Mutating a minibinder against CutA

The target is the divalent-cation tolerance protein CutA from Opitutae. The site is a mostly helical surface where hydrophobic side chains lie among charged and polar ones.

Target sequence: MANSNPSETREDVTLFVCWTTFDSPEKARIFGQELVNRGIAACVQLDSPIESIYQWKDECCISQEYRLWLKVLGSNLPEARKCLNKLHPYTTPQWIECRAEEVEEKYLKWAKDASNFHGFQNQEPE

Starting binder, 63 residues: GISGMSPEEVRRRIEELIERGEFAAALAVEQQAVRENYDEADEWYRLVVEALDRHERSRRSRR

Folding the sequences together gives this model.
């Protein structure tokens, strides 16, 4: 009846690759720095400029954007989504989460340690 | 450091840095506030980003 440990799933202990985009490299950098500082992302990478091509109000638009990649432990995804909603400067930011099917063992250990040192290490799931 | 500062004092520090155009320094203050568990950290983050956005738009409009 009572599930004493419902918060831990396979997703909670695996790594996700997430990404979003910004209209300036400075905004992308500070969002990435913020999520690393909060311990939400183990690391982030900022791409060179990209072109985004999409339909908007019946016109094909081309915009220059900057893509930020984030490595996020599954247990931190709820906090990452909250930060996206509260802090990302776009009204409707791109956000995609891809579960890593396999992560090299030493890298996963490092990512767990990096995430646990910054903001969520004193919070027990139960 | 900002240890022991009230939220009002921390915000004032951030605003002073923004006024000087020191956005990286303003963000560093906000990031320290995150590590010291200030509840206002999201608000201060947005303050810095909004100021940076205005600065970036002002530069683009001058060509």
């Amino acid at each position: 009846m009572a599930n004493s440990n419902p918060s831990e799933t396979r997703e909670d202990v695996t790594l996700f690759v997430c990404w979003t985009t910004f209209d300036s490299p400075e905004k992308a950098r500070i969002f990435g720095q913020e999520l690393v500082n909060r311990g939400i992302a183990a690391c982030v990478q900022l791409d060179s400029p990209i072109e985004s091509i999409y339909q908007w109000k019946d016109e094909c638009c081309i915009s220059q954007e900057y893509r930020l990649w984030l490595k996020v432990l599954g247990s931190n995804l709820p906090e990452a989504r909250k930060c996206l909603n509260k802090l990302h400067p776009y009204t409707t930011p791109q956000w995609i989460e891809c579960r890593a099917e396999e992560v090299e063992e030493k890298y996963l250990k490092w990512a767990k340690d990096a995430s646990n040192f910054h903001g969520f290490q004193n919070q027990e799931p139960e | 450091g900002i240890s022991g500062m009230s939220p009002e004092e921390v915000r004032r520090r951030i605003e002073e840095l923004i006024e000087r155009g020191e956005f990286a320094a303003a963000l560093a203050v906000e990031q320290q506030a995150v590590r010291e568990n200030y509840d206002e950290a999201d608000e201060w983050y947005r303050l810095v980003v909004e100021a940076l956005d205005r600065h970036e738009r002002s530069r683009r409009s001058r060509r």

All structures and binding effects here are computed, not measured, and may be mistaken.

The target's Ile30, Phe31 and Leu87, with Pro89 in a loop, supply the hydrophobic surface. Its Glu26, Lys27, Gln33, Glu34, Asn37, Arg38 and Lys86 offer polar groups from helices, and Asp23 and Ser24 do so from a loop. The binder meets them with its second and third helices. Each design mutates the working design, meaning the best so far, and is compared with it.

1. D42A/Y45F changes two residues of the binder's third helix. Asp42 forms salt bridges with the target's Arg38 and Lys86 and touches Leu87. Tyr45 lies against the target's Ile30, Phe31, Glu34 and Leu87 and hydrogen-bonds to the Phe31 backbone. The pair is predicted to make binding far worse, and no reliable pose emerges. Losing the salt bridges is a plausible cause, but this design cannot separate the mutations.

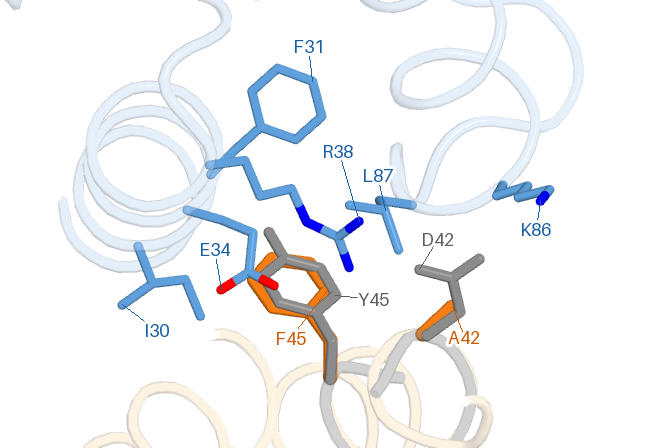
D42A/Y45F near target Ile30, Phe31, Arg38 and Lys86, with old side chains gray, new ones orange and target residues blue. Here and below, any dashes link polar atoms that lie close in one sampled model; the text goes by what most predictions agree on, which may be fewer bonds.

2. A24Q/Y45F combines the same removal of the Tyr45 hydroxyl with a change at second-helix Ala24, which has no consistent target contact. With both, the complex is expected to be more stable, and this becomes the working design. Phe45 keeps the ring's packing partners, while Gln24 hydrogen-bonds to the target's Gln33, which the binder's Leu27 and Gln31 now also engage. Neither mutation earns sole credit, but D42A now looks the likelier problem in design 1.

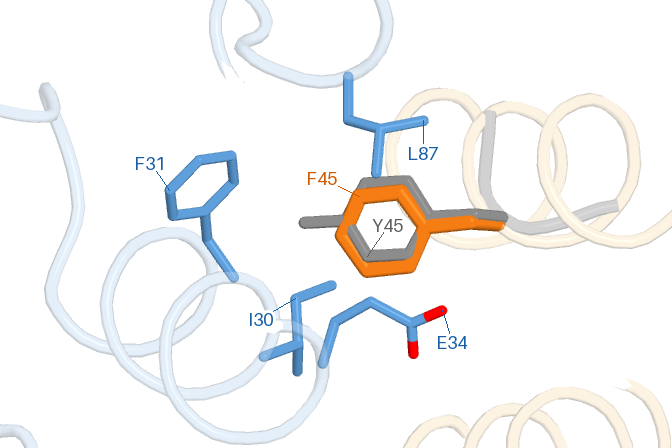
Y45F among target Ile30, Phe31, Glu34 and Leu87.

3. L27R/R46V replaces second-helix Leu27, which rests on the target's Ile30 and Gln33, and third-helix Arg46, which hydrogen-bonds to the target's Lys86 backbone. Predicted binding is greatly diminished. Arg27 gains a salt bridge to target Glu34 and a hydrogen bond to the Ile30 backbone, but Val46 only grazes the target, and both hydrogen bonds to target Gln33 disappear. The gains apparently cannot repay the losses.

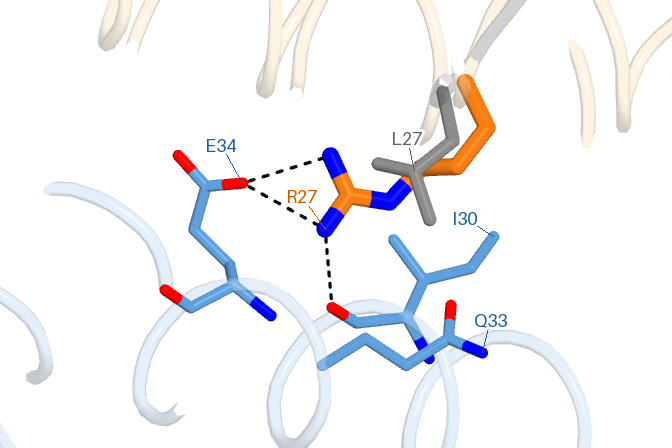
L27R beside target Ile30, Gln33 and Glu34.

4. D42Y puts an aromatic ring in place of the aspartate that pairs with target Arg38 and touches Leu87. Incorporating it is predicted to reduce affinity. Tyr42 lies against the target's Arg38, Lys86 and Leu87 and hydrogen-bonds to Glu79, but makes no salt bridge. Beside these basic residues, charge seems worth more than added packing.

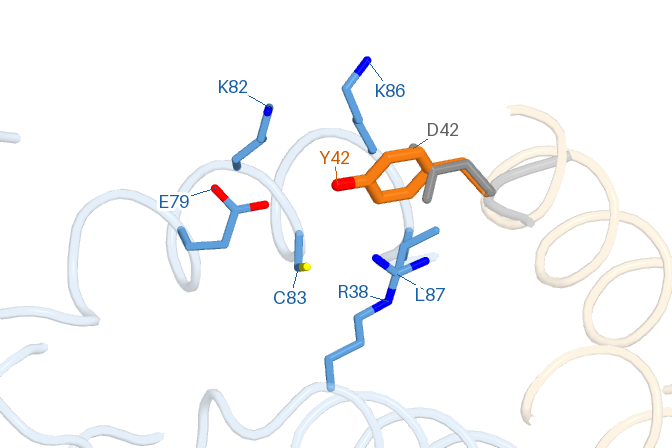
D42Y with target Arg38, Glu79, Lys86 and Leu87.

5. L52I/E56Y alters the far end of the third helix. Leu52 contacts the target's Glu26 and Lys27, while Glu56 pairs with Lys27 and hydrogen-bonds to Ser24, close to the acidic Asp23 and Glu26. In the model, this binder holds the target far less well. Ile52 touches target Glu26 and Ile30, and Tyr56 merely brushes Glu26. The lost polar contacts may be responsible, as may isoleucine's branched shape, which suits helices less than leucine's.

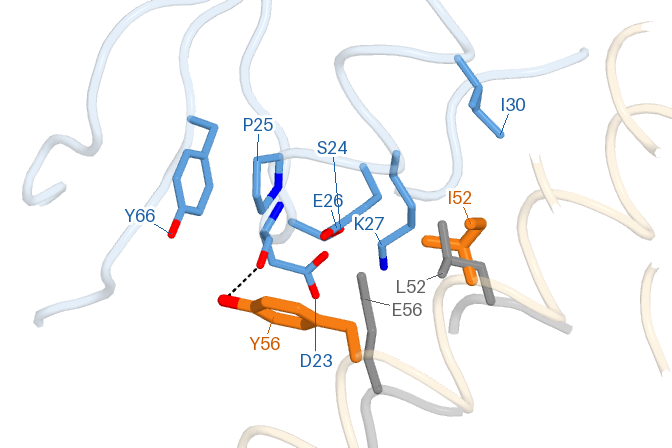
L52I/E56Y near target Asp23, Ser24, Glu26, Lys27 and Ile30.

6. Q31R changes a second-helix glutamine that hydrogen-bonds to the backbone of target Gln33 and meets Asn37 through packing and a backbone hydrogen bond. If the binder acquires it, the complex is expected to be less stable. Arg31 keeps only the packing. The binder's Leu27 also loses target Gln33, and its Phe45 loses target Phe31, suggesting that the long, charged side chain disturbs the wider fit.

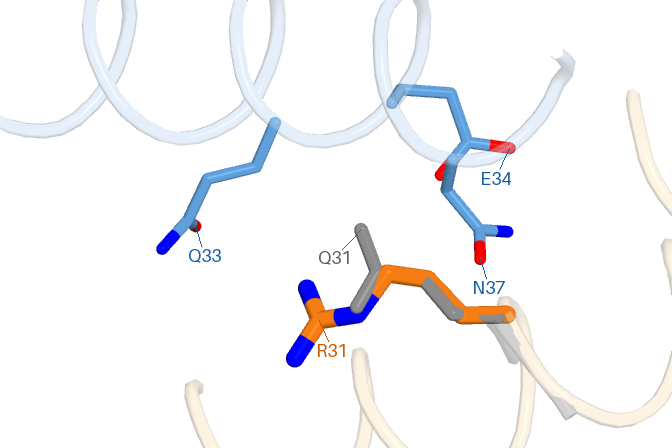
Q31R facing target Gln33, Glu34 and Asn37.

7. R46A/L52Y trims the arginine bonded to the target's Lys86 backbone and enlarges the leucine lying on its Glu26 and Lys27. The mutant's computed binding is sharply diminished. Ala46 makes no lasting contact, Tyr52 retains only Glu26, and the binder's Gln31 and Val49 lose target Gln33 and Pro89, respectively. Either mutation could be unsettling the helices.

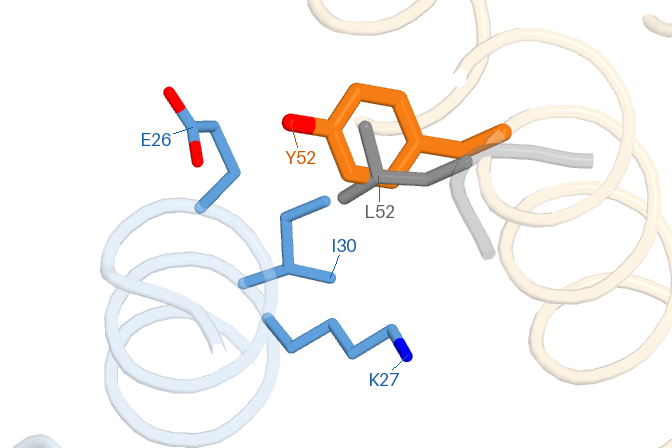
L52Y beside target Glu26, Lys27 and Ile30.

8. Q31N/F45E shortens the glutamine facing target Gln33 and Asn37 and substitutes an acid for the ring on target Ile30, Phe31, Glu34 and Leu87. Together they are predicted to reduce affinity greatly, and the binder cannot be placed with confidence. Burying a carboxylate among hydrophobic residues and beside Glu34 is probably costly, although Asn31 may contribute.

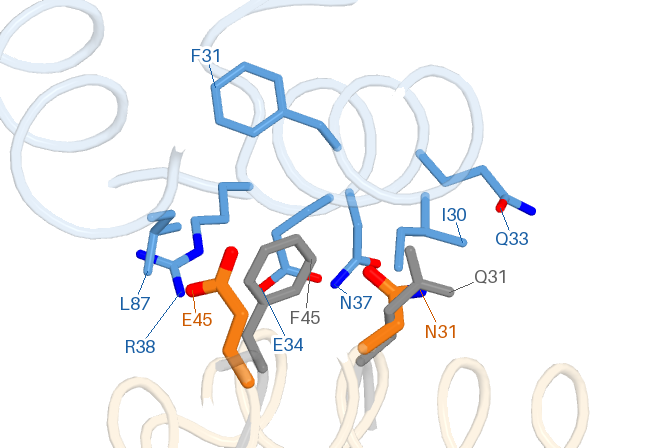
Q31N/F45E laid onto the working design's pose, near target Ile30, Phe31, Glu34, Asn37 and Leu87.

9. E30K/L52V reverses the charge of second-helix Glu30, which sits near the target's similarly charged Glu34, and shrinks the leucine touching target Glu26 and Lys27. The binder is predicted to bind much worse. Lys30 does form a salt bridge with Glu34, but Val52 loses Lys27, and the second helix loses contacts with target Gln33 and Asn37. Relieving an apparent repulsion seems insufficient when the surrounding fit suffers.

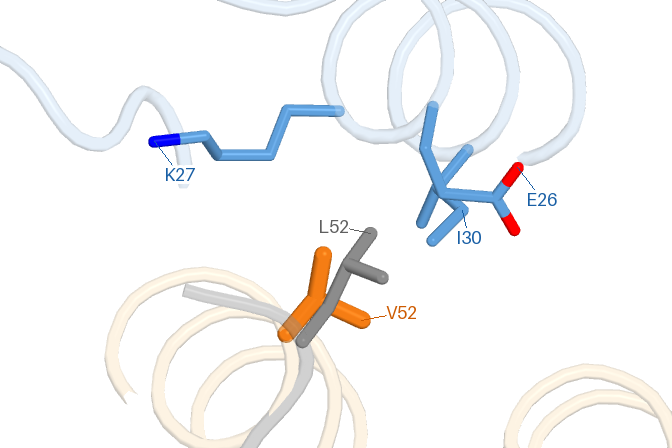
L52V with target Glu26, Lys27 and Ile30.

10. D42E adds one methylene to the aspartate that bridges to target Arg38 and touches Leu87. With this mutation, the modelled complex is far less stable. Glu42 rests against the target's Lys86 and Leu87 without the salt bridge. Together with design 4, this suggests that the position needs a negative charge at aspartate's particular reach.

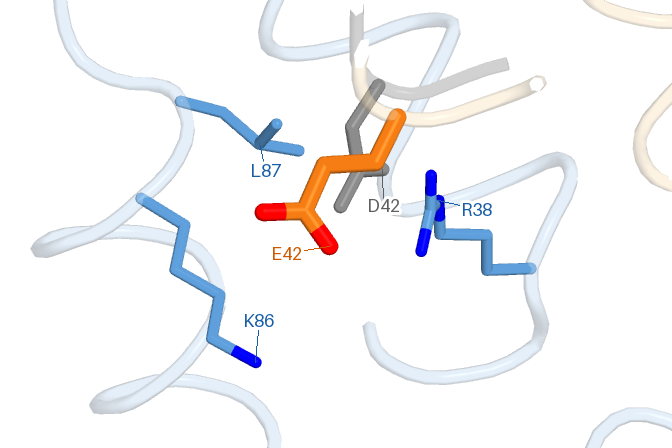
D42E near target Arg38, Lys86 and Leu87.

11. E30V/R46K removes the acid near target Glu34 and swaps the arginine at the target's Lys86 backbone for another base. Predicted binding falls steeply. Lys46 preserves the hydrogen bond, Val30 scarcely reaches Glu34, and the binder's Gln31 loses its bond to target Gln33. These modest changes do not readily explain so large a drop.

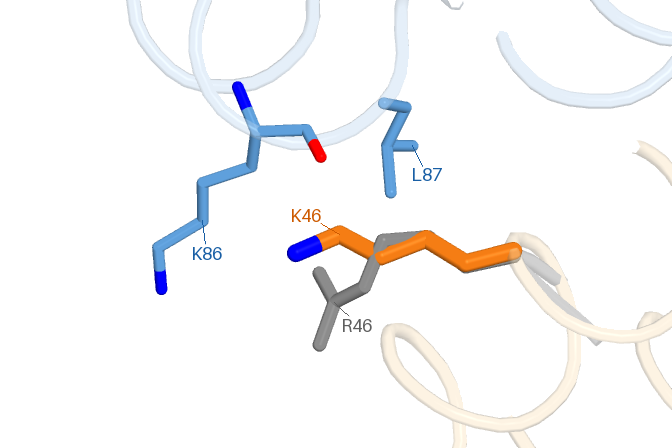
R46K beside target Lys86 and Leu87.

12. E30D shortens the acid near target Glu34 while keeping its charge. Incorporating it is expected to lower affinity. Asp30 remains close to Glu34, so the contacts offer no clear explanation. Aspartate's weaker preference for helices is one possibility.

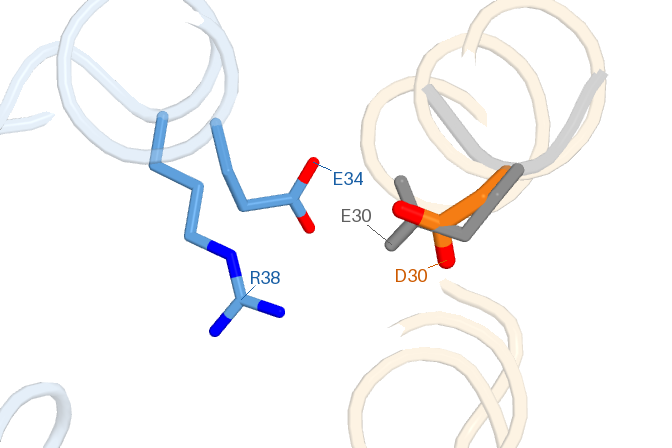
E30D with target Glu34 and Arg38.

13. E56Q neutralizes the glutamate that bonds to the target's Ser24 and Lys27 while lying near its Asp23 and Glu26. The mutation makes predicted binding worse. Gln56 hydrogen-bonds to Ser24 and Glu26 but gives up the salt bridge with Lys27. That attraction apparently outweighs the repulsion from the nearby acids.

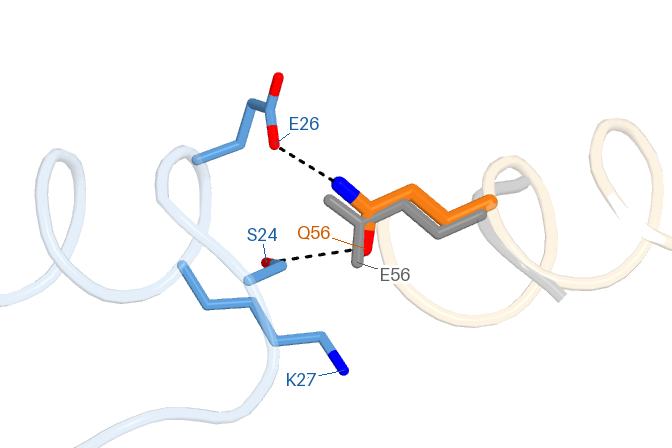
E56Q facing target Ser24, Glu26 and Lys27.

14. V49M lengthens a third-helix residue that sits against the target's Ile30 and Pro89. Once the binder acquires it, the complex is predicted to be more stable, and it joins A24Q/Y45F in the working design. Met49 keeps both contacts and also reaches target Lys27. Its flexible, unbranched chain probably fills the space better, and methionine also favors helices more than valine does.

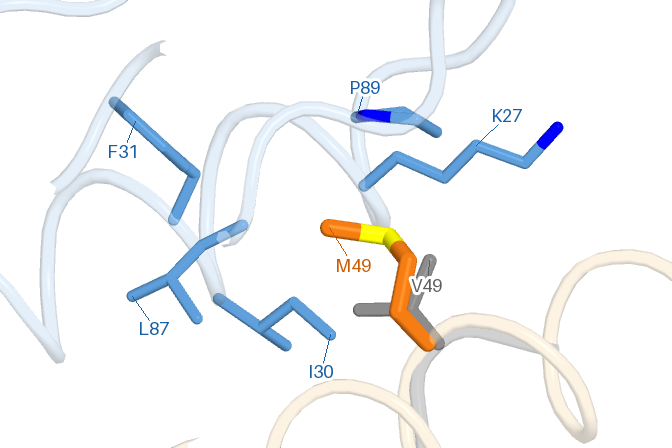
V49M among target Lys27, Ile30, Phe31, Leu87 and Pro89.

15. D53W replaces a third-helix aspartate that both leans on target Lys27 and forms a salt bridge with it, near target Asp23. The mutant's modelled binding is greatly diminished. Trp53 still touches Lys27, but both charge interactions vanish. As at position 56, pairing with the lysine seems to matter more than escaping a neighboring acid, though tryptophan's bulk may also hurt.

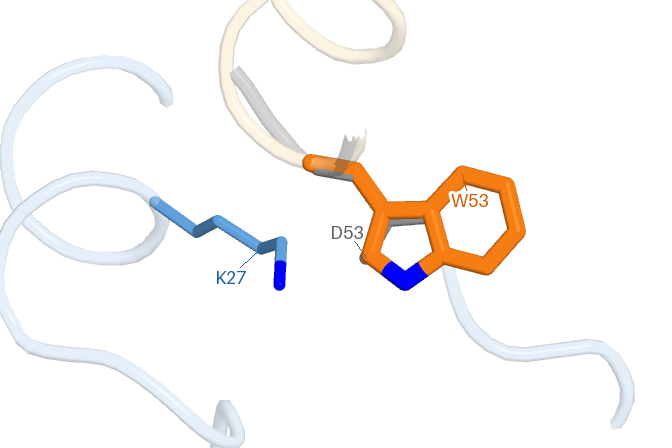
D53W beside target Lys27.

16. Q31M puts a nonpolar side chain of similar length in place of the glutamine that bonds to the target's Gln33 backbone and contacts Asn37. Incorporating it is predicted to boost affinity, and it is carried forward. Met31 lies against both residues and keeps the backbone hydrogen bond to Asn37, although a salt bridge between binder Glu30 and target Arg38, seen in only some models, is lost. Packing seems to more than replace the bond to Gln33, without the charge that arginine brings in design 6.

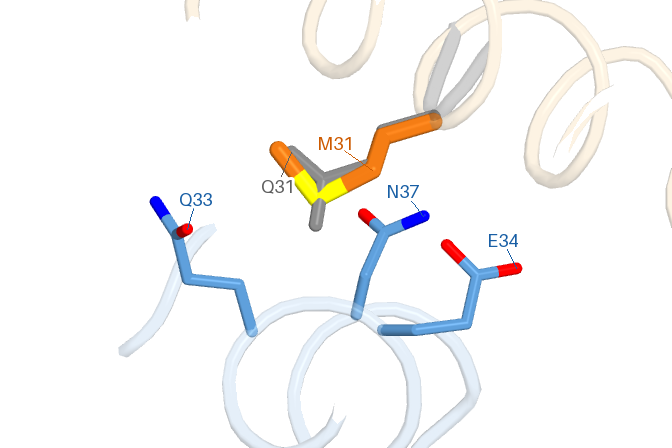
Q31M facing target Gln33, Glu34 and Asn37.

17. Q24G/E30Y removes the side chain that hydrogen-bonds to target Gln33 and replaces the acid near target Glu34 with a ring. With both mutations, the complex is expected to be far less stable, and no dependable pose is found. The missing bond, glycine's tendency to loosen helices and tyrosine's bulk are all possible causes.

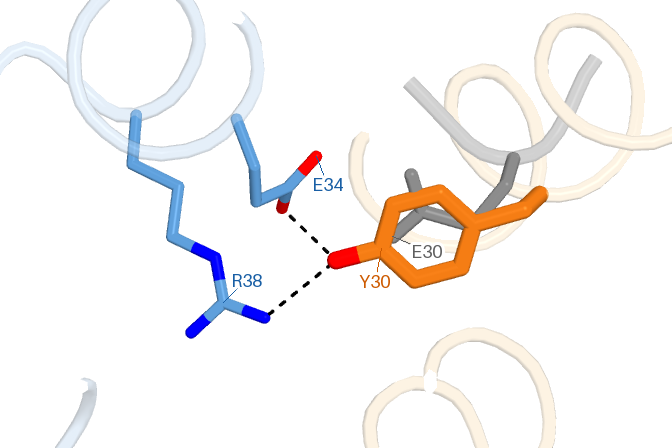
E30Y near target Glu34 and Arg38.

The best binder overall is design 16, which carries A24Q/Q31M/Y45F/V49M. It is predicted to bind far better than the starting binder, with a confidently modelled interface.

Final sequence: GISGMSPEEVRRRIEELIERGEFQAALAVEMQAVRENYDEADEWFRLVMEALDRHERSRRSRR

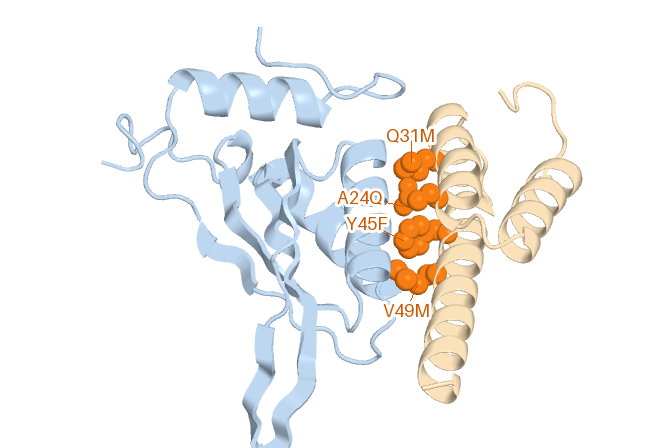
The final complex, with the target pale blue, the binder pale orange and the side chains of A24Q/Q31M/Y45F/V49M as orange spheres.

The predictions favor a binder with a nonpolar center: Phe45 over the target's Ile30, Phe31 and Leu87, Met49 spanning its Lys27, Ile30 and Pro89, and Leu27 on its Ile30 and Gln33. Along the second helix, they favor methionine at position 31 against target Gln33 and Asn37, with Gln24 hydrogen-bonding to Gln33. Each methionine is supported individually, whereas Gln24 and Phe45 are supported only as a pair.

Around that center, the predictions favor precisely placed acids: Asp42 for the target's Arg38 and Lys86, and Asp53 and Glu56 for its Lys27. They also favor keeping the binder's Glu30 despite the like charge nearby, and keeping Arg46 and Leu52, although those two are changed only alongside other residues. They argue against lengthening Asp42, trading salt bridges for aromatic bulk or neutral hydrogen bonds, placing arginine at position 31 and, less certainly, introducing charge at position 27 or 45.